# Tuning a minibinder on the helical face of FliS

The surface in question is a stretch of neighbouring helices on FliS, a flagellar export chaperone from Clostridium. An 84-residue minibinder lays two helices of its own across it.

Target sequence: MYNANAHNIYKNNSINCASREQLLLMLVDGAVKFAKRGKLGIEENNIKMAHESLVRVQDIFSELMATLDRNAGEWTNDLFELYRFINETAAQANLKKDITKANELIDLVSGIRDMWYEAYAISKKQAL

Starting binder: STEEEAERLRDLLERLDRLFSFFFKKIINSFNSEALVISLRRQYRRMRRVFIRRLRRLQGDGDDDDDDDDDEEEEELEEEEEEE

The target offers a nonpolar strip, including W75, L79, L82, F85, L108 and M115, bordered by acidic residues such as D78, E88, E104, D107 and E118. All structures and outcomes here are computed, not measured. Each trial makes replacements in the best binder so far, called the parent.

Trial 1. Binding-wise, the L40K variant is predicted to be impaired. In helix 2, leucine lies against the target's E118 and makes a backbone hydrogen bond to it. Lysine forms a salt bridge instead, but contacts rearrange elsewhere, and the binder's L16 and F20 leave the target's L82 and M115. The new charge pair apparently does not repay that loss.

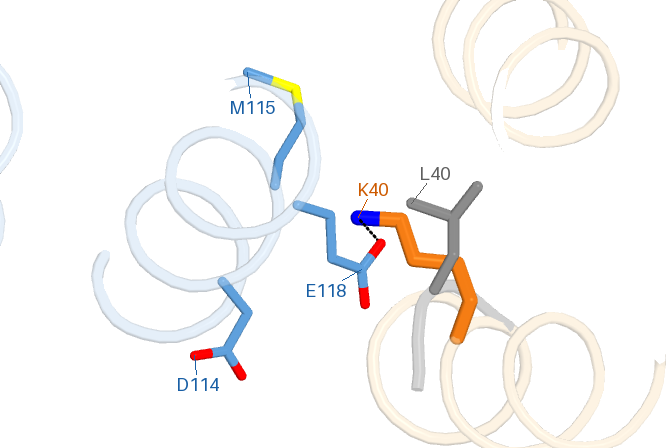
L40K beside the target's D114, M115 and E118, with the old side chain gray, the new one orange and target residues blue. Only one of the repeated predictions is pictured each time, with dashes for its possible hydrogen bonds; a bond that most other predictions lack is treated as absent in the text.

Trial 2. The F22M variant's predicted binding parallels the parent's. Methionine takes over phenylalanine's contact with the target's W75, so this helix 1 position seems not to need a ring. With no gain, the parent stays.

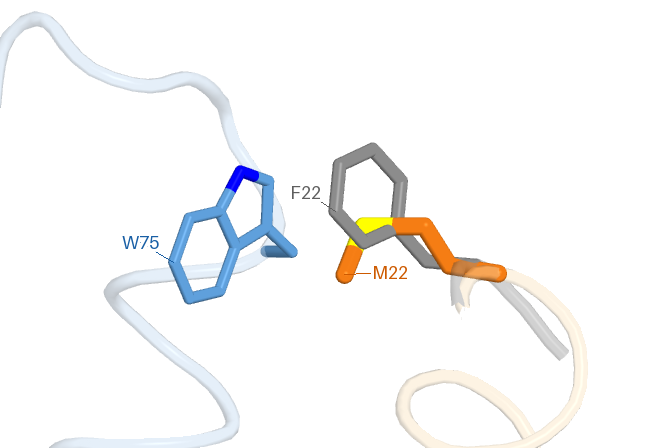
F22M next to the target's W75.

Trial 3. Introduced together, L12I, F23V, Q43L and F51P severely impair predicted binding, leaving no reliable pose. The original residues reach target positions including L82, F85, M115 and D114. Proline could disrupt helix 2, and valine gives up much of a ring's reach, but neither effect is isolated.

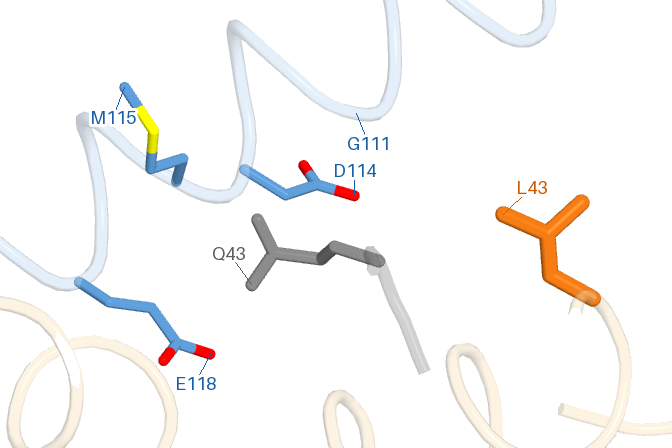
Q43L overlaid on the parent's pose, near the target's G111, D114, M115 and E118.

Trial 4. With the parent as the baseline, F23L sharply lowers predicted affinity. The helix 1 phenylalanine spans the target's W75, M115 and A119, while leucine retains only M115. The binder's L19 also loses the target's L79. Being hydrophobic is apparently not enough here, and the ring's breadth probably matters.

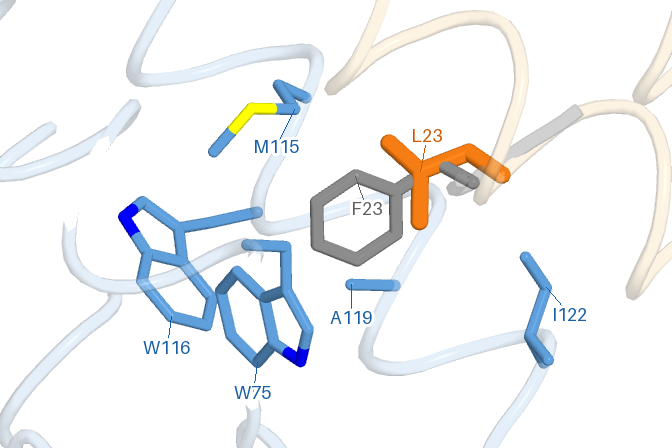
F23L among the target's W75, M115, W116, A119 and I122.

Trial 5. With L9R in place, the binder appears in the model to fall far short of the parent. Leucine, early in helix 1, rests on the target's F85. The arginine variant has no dependable pose, plausibly because a long, charged side chain suits this nonpolar contact poorly.

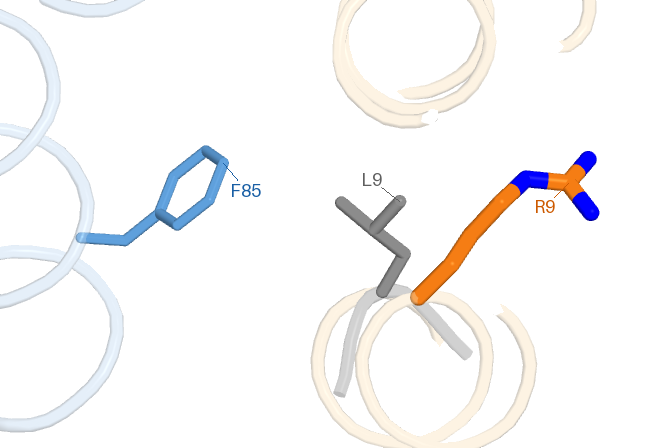
L9R beside the target's F85.

Trial 6. Per the model, combining L9E, F22D, I27T and F51A probably impairs recognition severely, and the binder cannot be placed with confidence. Side chains that covered the target's F85, W75, I122 and L108 become charged, polar or small. The combined loss of nonpolar surface is a likely cause.

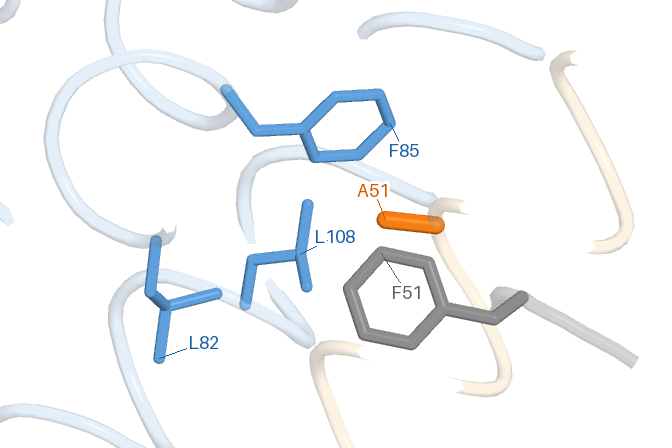
F51A with the target's L82, F85 and L108.

Trial 7. Binding-wise, the L12V variant is predicted to be essentially unchanged. Leucine in helix 1 touches the target's E81, L82 and F85, and the shorter valine keeps just F85. That seems sufficient, but it brings no advance, so the parent stays.

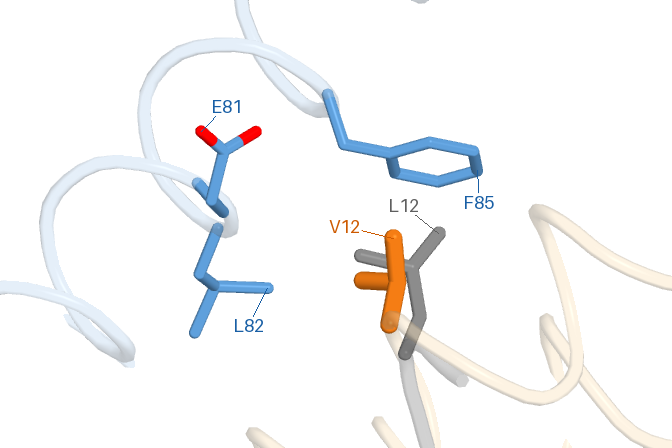
L12V facing the target's E81, L82 and F85.

Trial 8. The variant with L12M, R15E, L19K and R49L greatly underperforms the parent in predicted binding, with no trustworthy pose. Glutamate replaces an arginine paired with the target's D78, and lysine replaces a leucine nestled against its W75, L79 and M115. Charge repulsion and a buried charge are both plausible, though the trial cannot separate the causes.

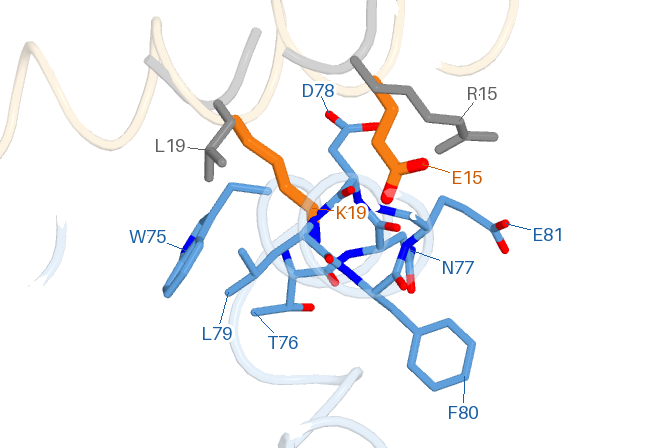
L19K and R15E overlaid on the parent's pose, along the target's W75 to L82.

Trial 9. Introduced together, L9F, R15K, S39V and Q43R heavily impair predicted binding, and the pose becomes uncertain. Valine lacks the hydroxyl that serine offers the target's E118, while phenylalanine and arginine add bulk near its F85 and D114. Which change matters most is unresolved.

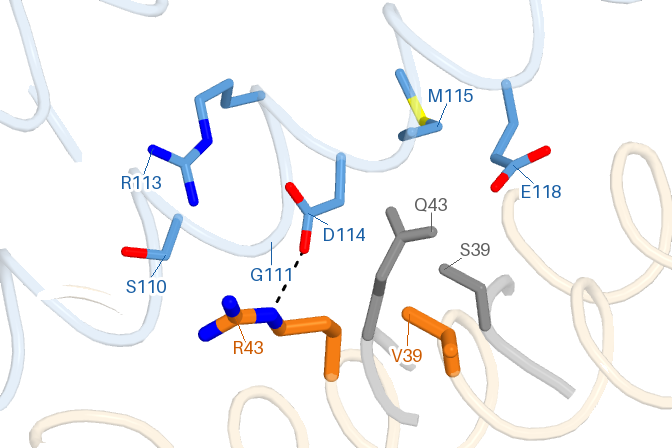
Q43R and S39V near the target's S110, G111, R113, D114, M115 and E118.

Trial 10. Against the parent's baseline, R8Y raises predicted affinity. The helix 1 arginine makes a salt bridge with the target's E88 but also sits near its positively charged R84. Tyrosine hydrogen-bonds to E88 and lays its ring on F85, probably adding nonpolar contact while relieving repulsion. This variant becomes the parent.

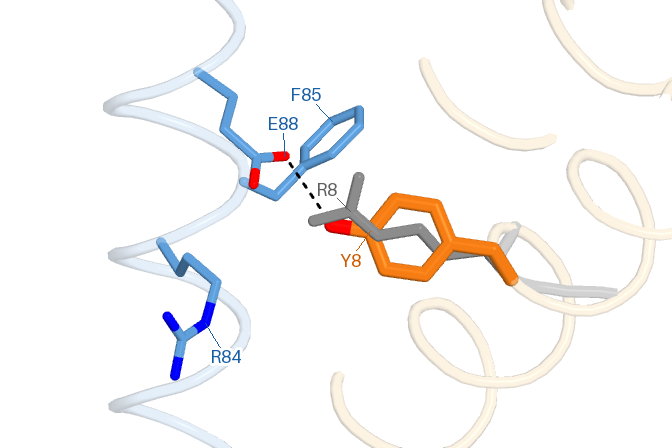
R8Y with the target's R84, F85 and E88.

Trial 11. With R15K, K26E, N29A and Q43S in place, the binder appears in the model to outbind the parent. Lysine stays against the target's D78 and E81 without the old salt bridge. Serine trades glutamine's D114 contact for a place on the target's G111 and a hydrogen bond to its E118. The binder's E26 and A29 make no lasting contact. No single replacement can take the credit, and all four carry forward.

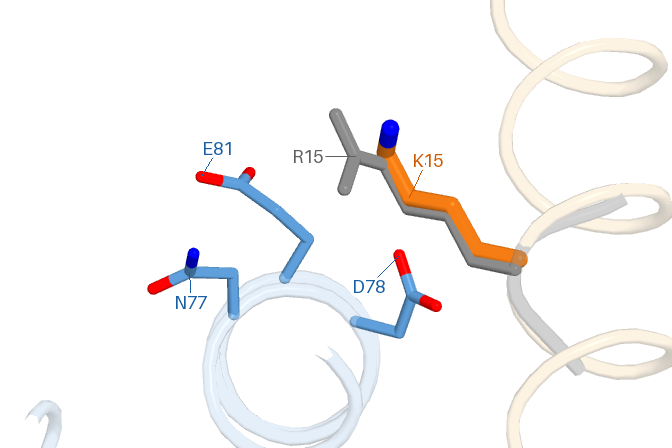
R15K beside the target's N77, D78 and E81.

Trial 12. Per the model, S30I probably impairs recognition severely. The helix 1 serine hydrogen-bonds to the target's Q126, whereas isoleucine can only lean on it. A small polar residue may suit this edge better, although with new contacts appearing elsewhere, the size of the drop is not well explained.

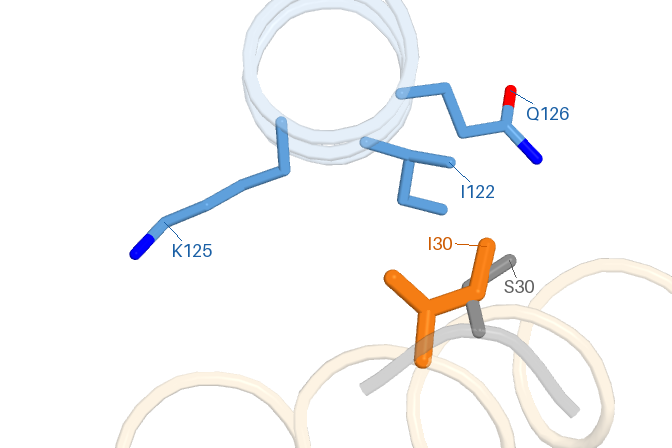
S30I near the target's I122, K125 and Q126.

Trial 13. Binding-wise, the F51I variant is predicted to be about unchanged. The helix 2 ring touches the target's L82, F85 and L108, while isoleucine keeps only F85. The binder's L12 picks up L82, which may compensate. The parent stays.

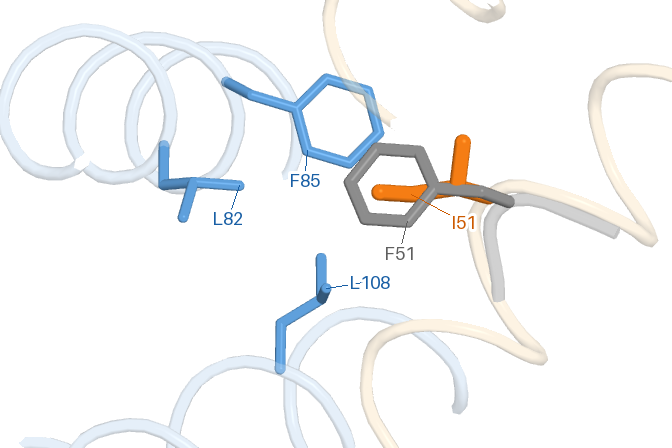
F51I opposite the target's L82, F85 and L108.

Trial 14. The F31S variant's predicted binding outperforms the parent's. Phenylalanine in helix 1 lies on the target's I122 and K125, and serine has no persistent contact. However, the binder's F23 now reaches the target's W116, and its L40 reaches M115. Removing a bulky edge residue may let the centre settle more closely. This is the new parent.

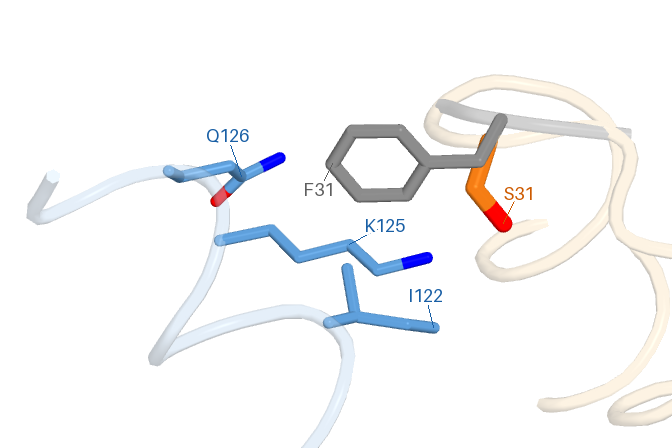
F31S near the target's I122, K125 and Q126.

Trial 15. Introduced together, K15H, L16D, F23W and S43V drastically impair predicted binding, and no convincing pose emerges. Aspartate puts a charge where leucine met the target's L82, and tryptophan may crowd the site between its W75 and M115. Both are suspects, but neither is tested alone.

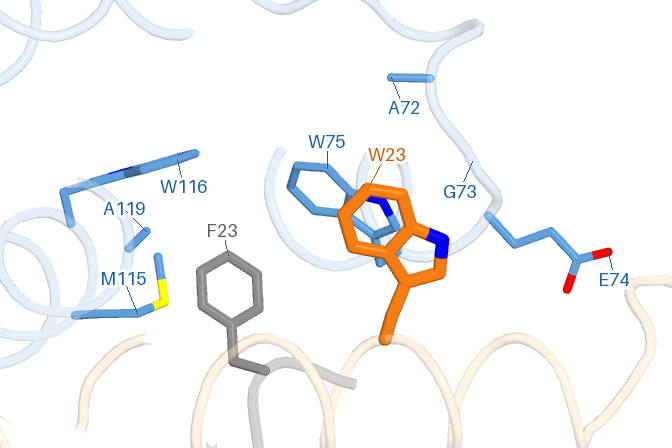
F23W overlaid on the parent's pose, with target residues including W75, M115, W116 and A119.

Trial 16. With the parent as the baseline, L19F lowers predicted affinity. Both residues reach from helix 1 to the target's W75, L79, L82 and M115. With the larger ring there, though, the binder's F23 loses W75 and W116, and its F51 loses L82. The extra bulk seems to dislodge other hydrophobic side chains.

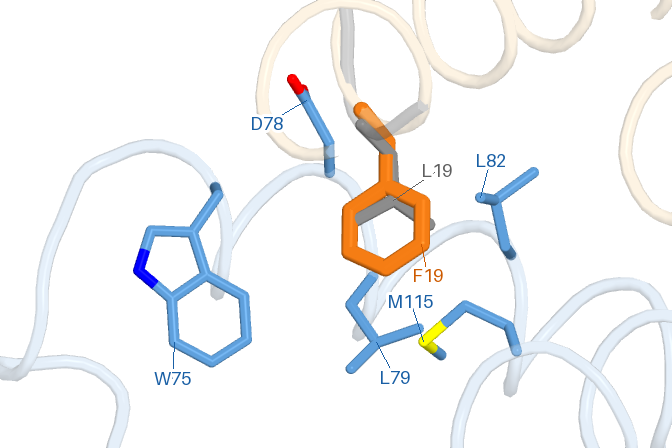
L19F among the target's W75, D78, L79, L82 and M115.

Trial 17. With M47I in place, the binder appears in the model to match the parent. Isoleucine preserves methionine's contacts from helix 2 to the target's L108, G111 and I112. Some packing elsewhere lapses without evident cost, and the parent stays.

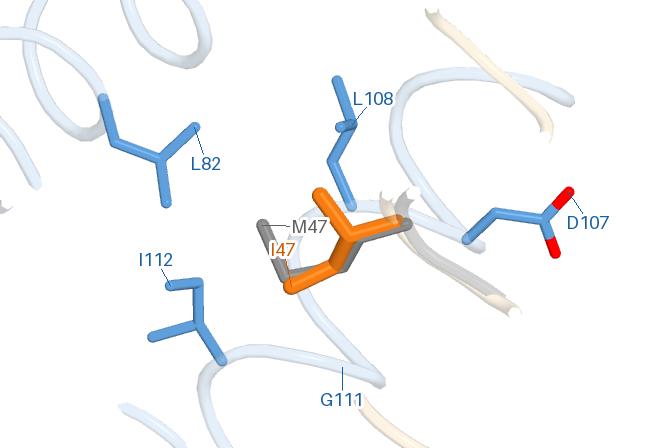
M47I with the target's L82, D107, L108, G111 and I112.

Trial 18. Per the model, F22H probably leaves recognition intact. Histidine lies on the target's W75 as phenylalanine does and adds a hydrogen bond to it. That bond may merely replace the one histidine would make with water. The replacement is not kept.

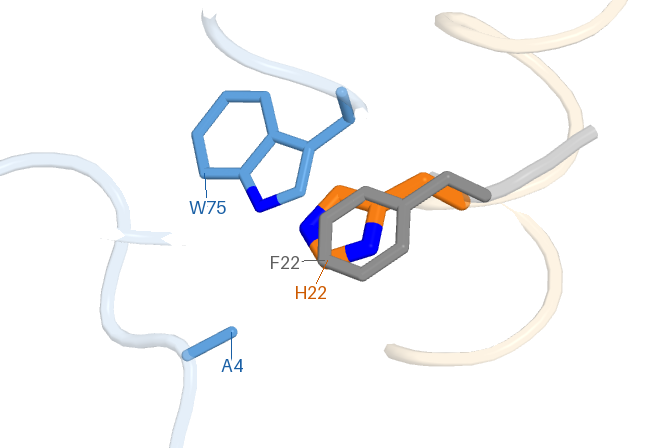
F22H with the target's W75 and A4.

Trial 19. Binding-wise, the E7A variant is predicted to be much the same as the parent. Neither residue engages the target from this spot in helix 1, which fits the neutral result. The parent stays.

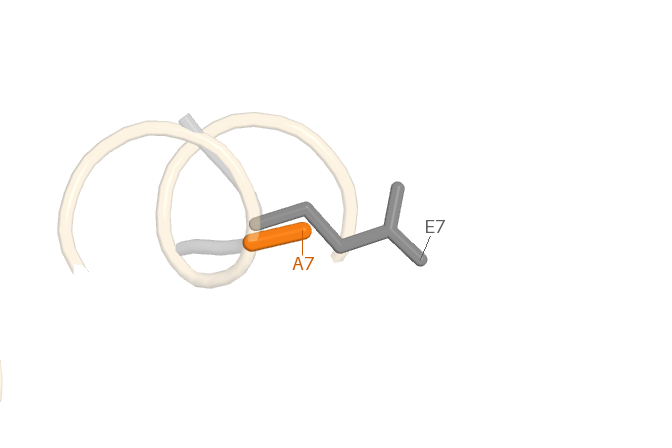
E7A, with no target residue close enough to draw.

The best design is the variant from trial 14, carrying R8Y, R15K, K26E, N29A, F31S and Q43S. It has a confidently modelled interface and is predicted to bind far better than the starting binder.

Final binder: STEEEAEYLRDLLEKLDRLFSFFFKEIIASSNSEALVISLRRSYRRMRRVFIRRLRRLQGDGDDDDDDDDDEEEEELEEEEEEE

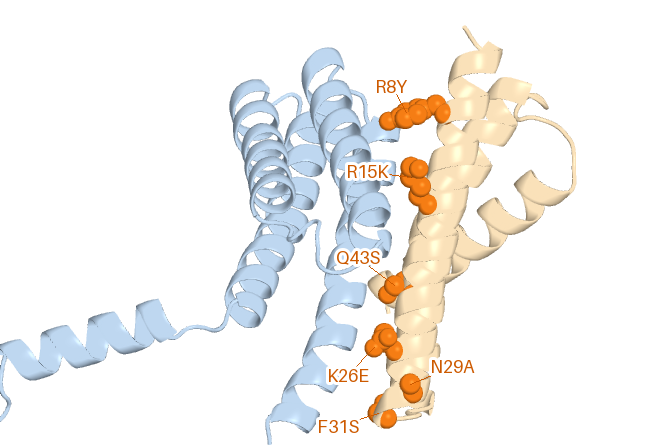
The final complex, with the target pale blue, the binder pale orange and the replaced side chains as orange spheres.

What does FliS want? The predictions favor a closely fitted hydrophobic centre, with leucine at binder position 19 and phenylalanine at 23 against the target's W75 and M115. Around the target's F85, they favor leucine at 9 and tyrosine at 8, whose hydroxyl also reaches E88. Binder positions 12, 47 and 51 accept the alternative hydrophobic residues tested singly, and 22 accepts methionine or histidine.

Toward the other end of the interface, the predictions favor leucine over lysine at binder position 40, and serine at both 30 and 31. The binder's R18, R46, R49, R54 and R57 pair with the target's acidic border in the final model, though their individual value is untested. The changes to avoid are charges on nonpolar contacts, more bulk at 19, less at 23, and large hydrophobic side chains at 30 and 31.